Design review: a minibinder for a Penicillium arrestin-like domain

The binder covered a surface made mostly of β-strands on an arrestin-like N-terminal domain-containing protein from Penicillium. This surface had a hydrophobic patch and, beside it, a stretch of mixed polar and nonpolar side chains bordered by loops. The 63-residue minibinder laid one helix over each. All structures and binding outcomes here were computed, and none was measured.

Target sequence: MGNYASNVEITYSIEASVTVDGIFKHVIRKSQQIKFCPVVNLQPHLKPLMRRQEVTFPSRCKDEGMGSVSTTAAYQVSVELSRGEEIVLGRSLPVTVDITKVDPTSEDIVLNDYQAMLIEETVSRVGVKPQAQRVFRILRTVSNLNTATGLADKPLGTTINLSSNSWGEHALPGTITPTFEMRNIAHSHRLEVRLGFKGGSKKAQTRIVEVQFPVKVVASASSDS

Starting binder sequence: VPVDDFTMEGDLTDDEELREYLKANIAWLKEQLKDDEYDEEGKQWIRRLIAHDEAKLKELDER

Predicted structure:
């Protein structure tokens, strides 16, 4: 397909190793050069990817001073890759989080924890049967965010966008292998985002929102010369 | 004759694939707890993730 041909060529040597009893590569090695031609220019219509999940807190106040405590609190959490399926090495991860109040409740919801993990899968057809291996790479783990949404005081249906400052400034490591597909080996990625939410109750358990996105990891053209 | 039409999508729609994913994720997270890179708050978050995955695995096994 006609793309703006890059003036920059990035070349990788990939070494395939087969192991049967672990996540470590150890047996026999073959290497092959792979060229990545990063296209950093005009991609104007990448559709955001979005995942939604409802979070419910069982909230109970047996002997506190007010009998107006709600027994449930429900919120809709929307996690979005704002630039679509492509994530660019050397650039920040474009994850945004929205929360919508979907129950009339006097409780707040607080974002306290965030984790982004890249799941890398390599499938090879070296033998009779395809072999798959997964590698998990933590991109960012943040705790103790204490980001209150303020939704307790808002009308039903209010949506709040949570600040991404705590996770949005860290660049993806350049050591991650880009997504590729070849005749006998393919390397694919999924992004998993996990969020830890606390309710307004002092003893409410953390609720975890977990979403996954199929993503393409692409090389950056920003390193030249 | 080689077949070139395998799929690379790691969809976890099968209970057995989900079980294997959860086991691998739990094992990996437990190894992260041995790493001194995380402060205590970060380790507590990882422990909550482990507990979450273990609960999902238990639910899957009880079918």
């Amino acid at each position: 397909m006609g793309n703006y041909a890059s003036n920059v060529e990035i070349t990788y040597s990939i070494e395939a190793s087969v192991t049967v009893d672990g996540i470590f590569k150890h047996v026999i090695r073959k290497s092959q050069q792979i060229k990545f031609c990063p296209v950093v220019n005009l991609q104007p219509h990448l559709k955001p990817l979005m995942r939604r999940q409802e979070v419910t807190f069982p909230s109970r106040c047996k002997d506190e001073g007010m009998g107006s405590v709600s027994t449930t609190a429900a919120y809709q959490v929307s996690v979005e890759l704002s630039r679509g399926e492509e994530i660019v090495l050397g650039r920040s991860l474009p994850v945004t989080v929205d929360i919508t109040k979907v129950d009339p409740t006097s409780e707040d919801i607080v974002l306290n924890d965030y984790q982004a993990m890249l799941i890398e899968e390599t499938v090879s057809r070296v033998g009779v049967k395809p072999q798959a291996q997964r590698v998990f790479r933590i991109l960012r783990t943040v705790s103790n965010l204490n980001t209150a949404t303020g939704l307790a005081d808002k009308p039903l249906g209010t949506t709040i966008n949570l600040s991404s400052n705590s996770w949005g400034e860290h660049a993806l490591p350049g050591t991650i292998t880009p997504t590729f597909e070849m005749r006998n080996i393919a390397h694919s990625h999924r992004l998993e985002v996990r969020l830890g939410f606390k309710g307004g109750s002092k003893k409410a358990q953390t609720r975890i929102v977990e979403v996954q996105f199929p993503v393409k990891v692409v090389a950056s053209a920003s390193s030249d010369s | 004759v080689p077949v070139d039409d395998f799929t690379m999508e790691g969809d976890l729609t099968d209970d057995e694939e989900l079980r294997e994913y959860l086991k691998a994720n739990i094992a990996w997270l437990k190894e992260q707890l041995k790493d001194d890179e995380y402060d205590e708050e970060g380790k507590q978050w990882i422990r909550r993730l482990i507990a979450h995955d273990e609960a999902k695995l238990k639910e899957l096994d009880e079918r």

Each trial made one or two swaps in the parent sequence, meaning the best design up to that point, and was compared with it. Swaps always refer to the binder.

Trial 1. L49A shortened a helix 2 leucine that had rested against the target's Gln115, Arg194 and Ile208. Predicted affinity was far lower, and the swap was dropped. The variant could not be placed on the target with confidence. Leucine had probably filled the space between Ile208 and the hydrocarbon stems of the two polar residues, which a lone methyl group could not do.

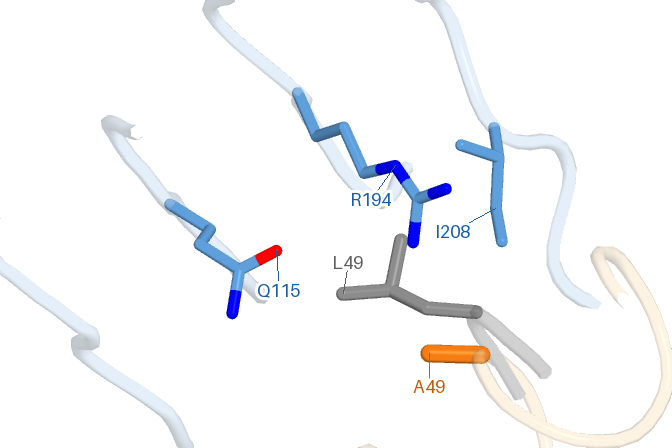
L49A beside target Gln115, Arg194 and Ile208, with the old side chain in gray, the new one in orange and target residues in blue. Dashes in these pictures mark polar contacts in a single prediction; some don't hold up in repeat predictions, and the text doesn't count them.

Trial 2. G42E added a side chain in helix 2, where glycine had made a backbone hydrogen bond to the target's Ser143. Predicted affinity came out much higher, and this became the parent sequence. Glu42 packed against Ser143 in place of that bond, and the binder's Tyr21 gained contact with the target's Arg134. No salt bridge appeared, so the benefit may have come from replacing a flexible glycine with a residue that steadied the helix and could reach the target loop.

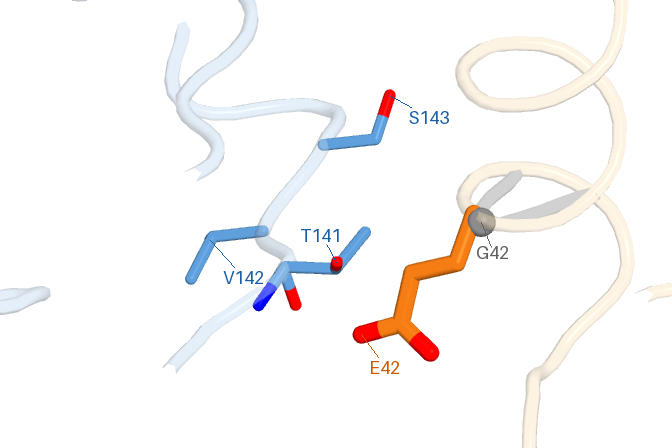
G42E near target Thr141, Val142 and Ser143.

Trial 3. Y21A+E42F changed both helices. Tyr21, in helix 1, had lain against the target's Ile119, Arg134 and Phe136 and hydrogen-bonded to Glu192 and Gln212, while Glu42 had touched Ser143. The pair gave far lower predicted affinity and was discarded. No reliable binding position emerged. Removing a well-surrounded aromatic ring was a plausible cause, but phenylalanine might also have fitted poorly beside the polar loop.

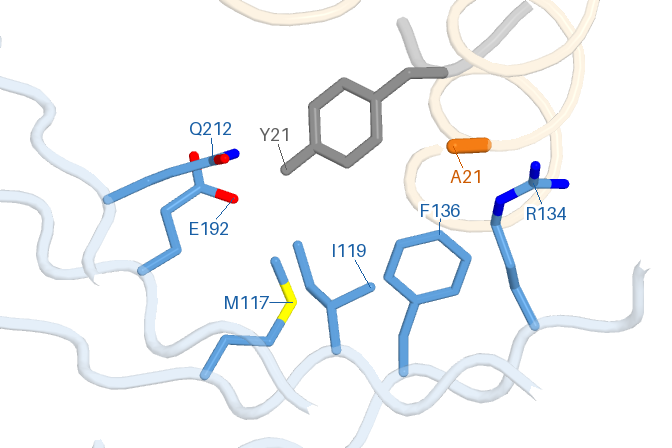
Y21A with target Met117, Ile119, Arg134, Phe136, Glu192 and Gln212.

Trial 4. E42D+L49W shortened the acid next to the target's Ser143 and enlarged the residue seated on Gln115, Arg194 and Ile208. The parent sequence stayed, as predicted affinity was much lower. The variant's placement was too uncertain to show contacts. Tryptophan may have been too bulky, or aspartate may have weakened the helix, and the two effects could not be separated.

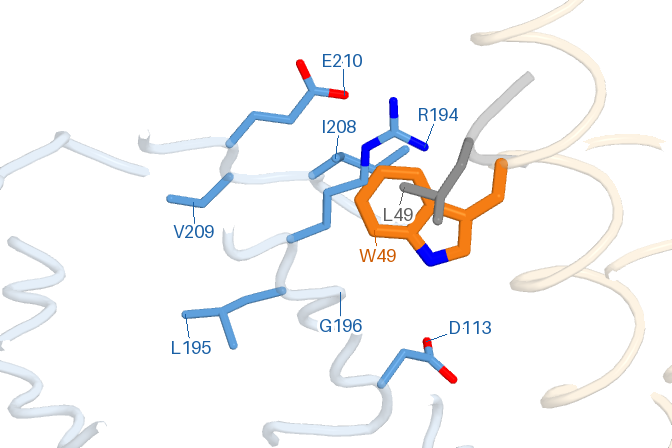
L49W among target Asp113, Arg194, Ile208 and Glu210.

Trial 5. W45F+H52Y exchanged two rings on helix 2. Trp45 had spread over the target's Asp113, Tyr114, Gln115, Arg194, Leu195, Gly196 and Ile208, with a hydrogen bond to the Tyr114 backbone. His52 had touched Ile208 and hydrogen-bonded to Glu210. Predicted affinity was lower, and neither swap was kept. Phe45 no longer reached Arg194, Leu195 or Gly196 and lacked the ring NH needed for the backbone bond. Tyr52 lay on Ile208 and Glu210 without a hydrogen bond, and the binder's Lys56 came near the like-charged target Arg194. Any of these changes could have contributed.

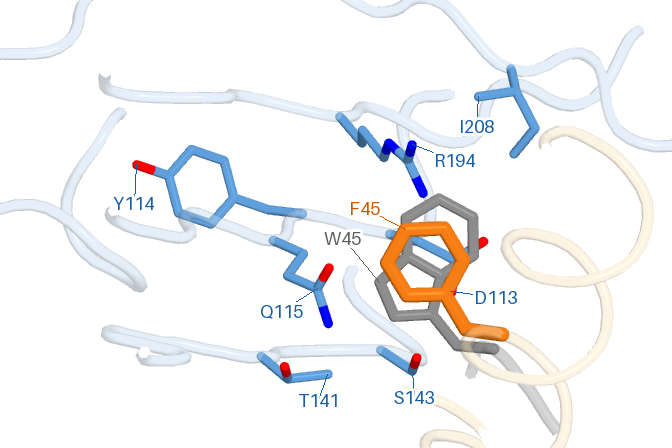
W45F with target Asp113, Tyr114, Gln115, Arg194 and Ile208.

Trial 6. R48Q neutralized a helix 2 arginine that had formed a salt bridge with the target's Asp113 and leaned on Thr206. The result was lower predicted affinity, so arginine stayed. Gln48 only grazed Asp113, Thr206 and Ile208, and the binder shifted on the target. The long, charged side chain had probably helped hold the helix in position.

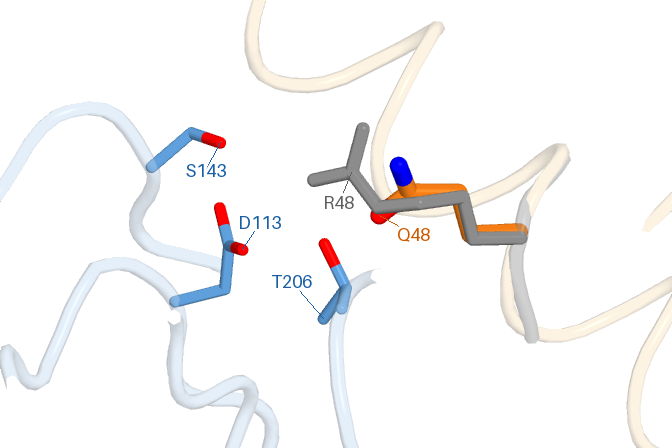
R48Q near target Asp113, Ser143 and Thr206.

Trial 7. W28F+D35S altered helix 1 and the following loop. In the parent sequence, Trp28 had packed only on the target's Phe136, although it had reached further in the starting design. Asp35 had made no lasting contact. Predicted affinity was far higher, and both swaps entered the parent sequence. Phe28 lay across the target's Met117, Phe136 and Ile138, while Ser35 had no steady partner. The smaller ring may have sat better on this hydrophobic patch, but an effect of serine on the loop or the overall charge could not be excluded.

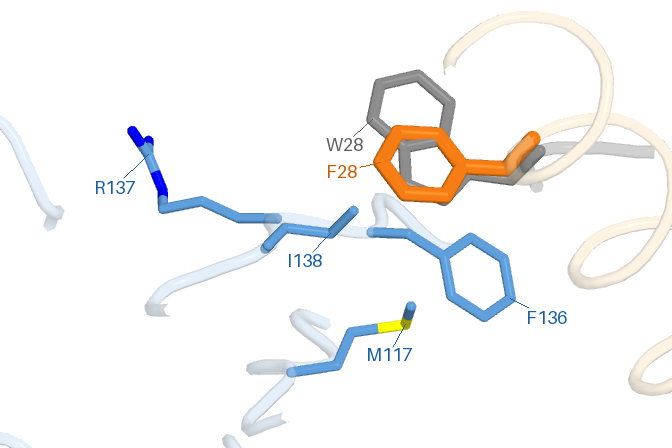
W28F over target Met117, Phe136 and Ile138.

Trial 8. L29Y+E42N replaced a helix 1 leucine that had brushed the target's Gln115, Met117, Ile138 and Arg194, along with the glutamate then resting on Val142 and Ser143. Predicted affinity was about the same, and the parent sequence stood. Tyr29 hydrogen-bonded to Gln115 and Arg194 and touched Met117. Asn42 hydrogen-bonded to Thr141 and the backbone of Val142 and Ser143, and the binder's Trp45 reached Ser143. However, the binder's Gln32, Ile46 and Leu49 lost contact with Ile138, Thr141 and Gln115, respectively, which may have offset the new bonds.

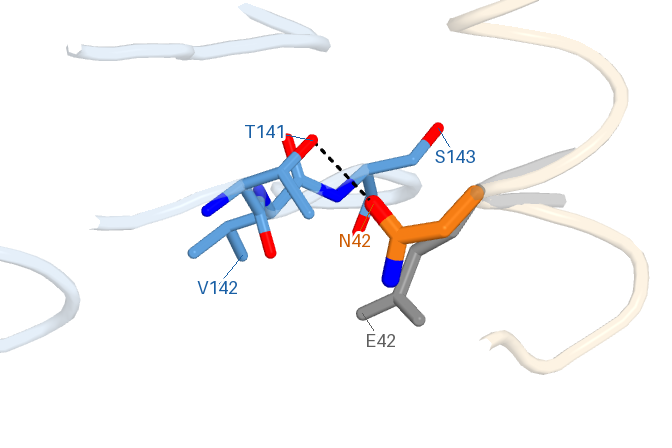
E42N beside target Thr141, Val142 and Ser143.

Trial 9. L29M put a flexible side chain where leucine had skimmed the target's Gln115, Met117, Ile138 and Arg194. Predicted affinity hardly moved, and leucine was retained. Met29 packed on Gln115 and Met117, but closer contact here seemed to add little.

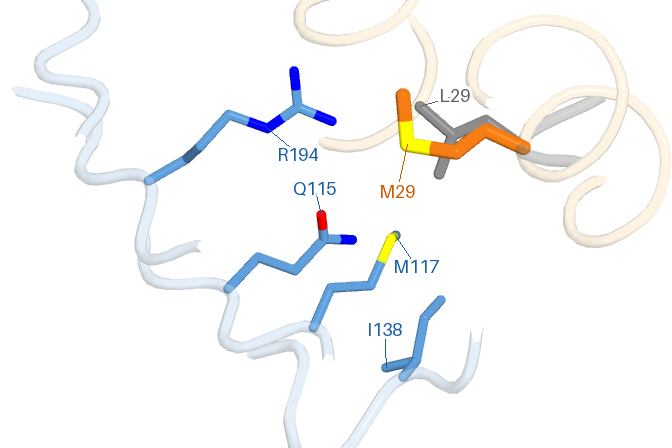
L29M with target Gln115, Met117, Ile138 and Arg194.

Trial 10. Y21F removed the hydroxyl through which Tyr21 had bonded to the target's Glu192 and Gln212. With predicted affinity essentially unchanged, the swap was not adopted. Phe21 lost those bonds but still lay on Ile119, Arg134 and Phe136. The ring therefore appeared to matter more than the hydroxyl, whose bonds may merely have replaced bonds to water.

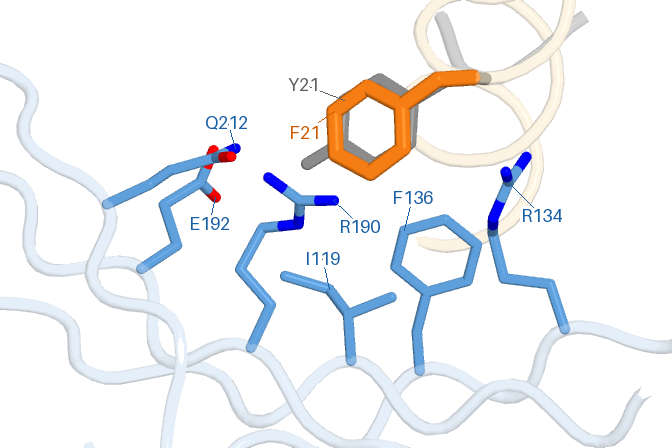
Y21F among target Ile119, Arg134, Phe136, Glu192 and Gln212.

Trial 11. E9D+E42K shortened a loop residue with no steady target partner and reversed the charge beside the target's Val142 and Ser143. Predicted affinity remained similar, and neither swap was carried forward. Asp9 also had no steady partner, while Lys42 packed on Thr141 and made a backbone hydrogen bond to Ser143. The binder's Tyr38 and Ile46 left Thr141, and its Glu41 lost a backbone bond to Ser143. Position 42 apparently did not need a negative charge.

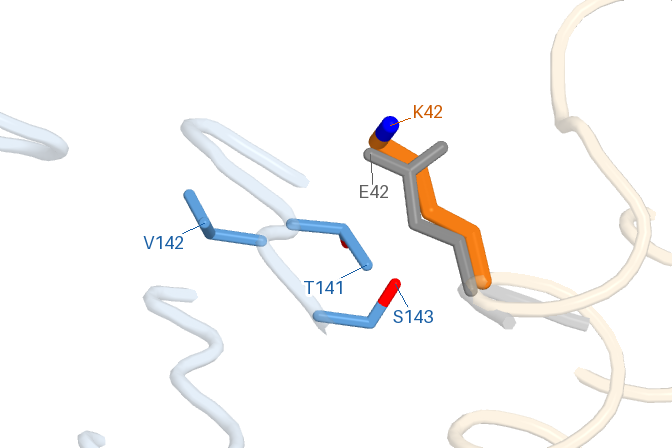
E42K near target Thr141, Val142 and Ser143.

Trial 12. I46L moved the branch point of a helix 2 side chain that had rested on the target's Thr141. There was no clear change in predicted affinity, and isoleucine stayed. Leu46 made only glancing contact with Gln115 and Thr141, suggesting that the original packing had contributed little.

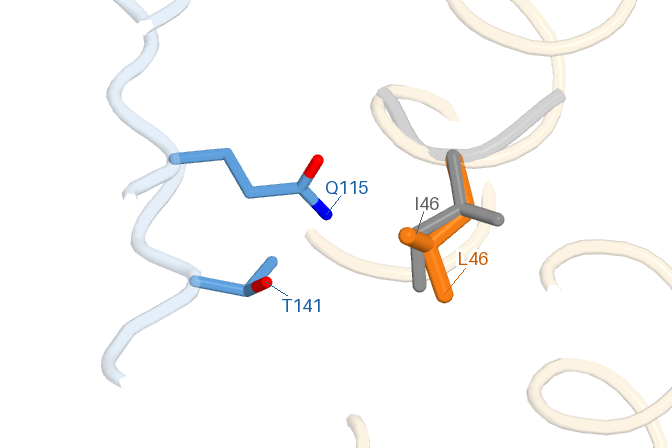
I46L with target Gln115 and Thr141.

Trial 13. V3I+Y21F enlarged a loop valine that had grazed the target's Gln53 and again removed the hydroxyl bonded to Glu192 and Gln212. Predicted affinity was level with the parent sequence, which was kept. Ile3 found no lasting contact, Phe21 preserved the ring's packing, and the binder's Glu42 came off the target's Ser143. None of the lost contacts seemed essential.

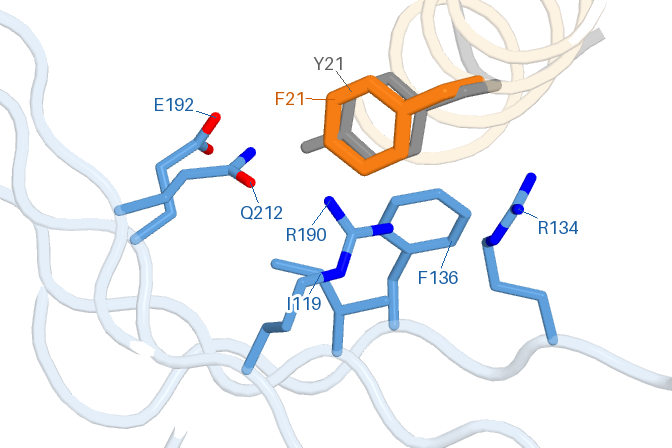
Y21F with target Ile119, Arg134, Phe136, Glu192 and Gln212.

Trial 14. L49Y+D53N changed neighbors on helix 2. Leu49 had sat on the target's Gln115, Arg194 and Ile208, and Asp53 had formed a salt bridge with Arg194 while lying near the like-charged Glu210. Predicted affinity held roughly steady, and the pair was set aside. Tyr49 touched Ile208 and hydrogen-bonded to Arg194 and Glu210, while Asn53 only brushed Glu210. The binder's Trp45 gained a hydrogen bond to Gln115, but its Glu41 lost the bond to Ser143 and Glu42 left Val142 and Ser143. The new bonds and reduced repulsion may have balanced the losses, including the salt bridge.

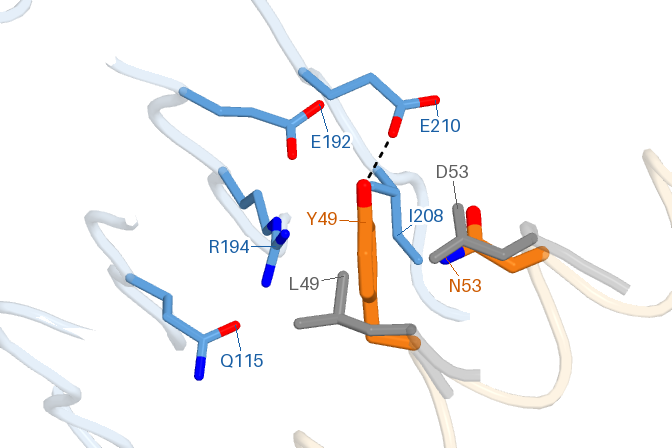
L49Y+D53N near target Gln115, Arg194, Ile208 and Glu210.

Trial 15. E17D shortened a helix 1 acid that had lightly touched the target's Arg134. Predicted affinity was neither clearly higher nor lower, and glutamate remained. Asp17 formed a salt bridge with Arg134, but such a pair at the edge of an interface was probably weakened by water.

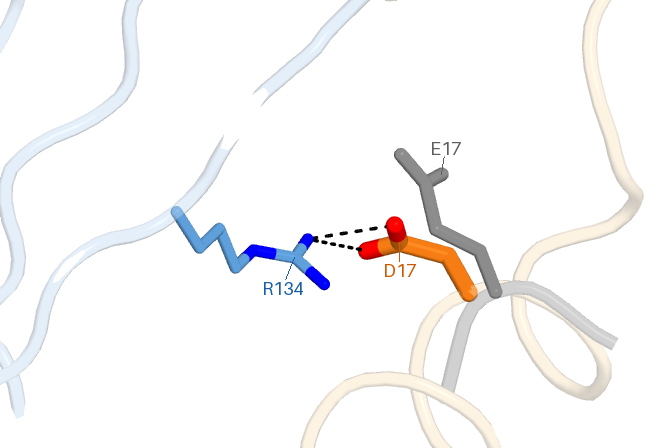
E17D beside target Arg134.

The best design was the one from trial 7, carrying G42E+W28F+D35S. Its predicted affinity was far higher than that of the starting design, and its interface was modelled with confidence.

Final binder sequence: VPVDDFTMEGDLTDDEELREYLKANIAFLKEQLKSDEYDEEEKQWIRRLIAHDEAKLKELDER

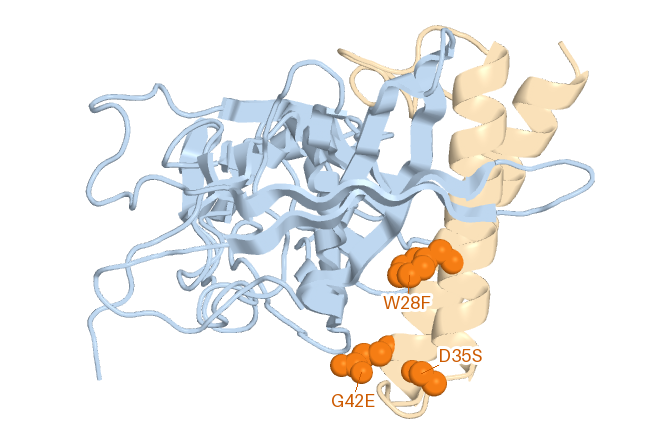
The final complex, with the target in pale blue, the binder in pale orange and the side chains that differ from the start as orange spheres.

On helix 1, the predictions favored aromatic rings against the target's Met117, Ile119, Phe136 and Ile138. Tyrosine and phenylalanine served equally at binder position 21. Phenylalanine was preferred at 28, although it was tested only together with Ser35.

On helix 2, they favored a substantial side chain at binder position 49 over the target's Arg194 and Ile208, either leucine or tyrosine accompanied by Asn53. They also favored Arg48 opposite the target's Asp113, and keeping Trp45 and His52, which were tested only as a pair. Position 42 did better with glutamate than glycine, and asparagine and lysine were tolerated there in double swaps.

The predictions argued against alanine at 49, glutamine at 48, glycine at 42, and the combinations Y21A+E42F, E42D+L49W and W45F+H52Y. Extra contacts from positions 17 and 29 brought no clear predicted gain.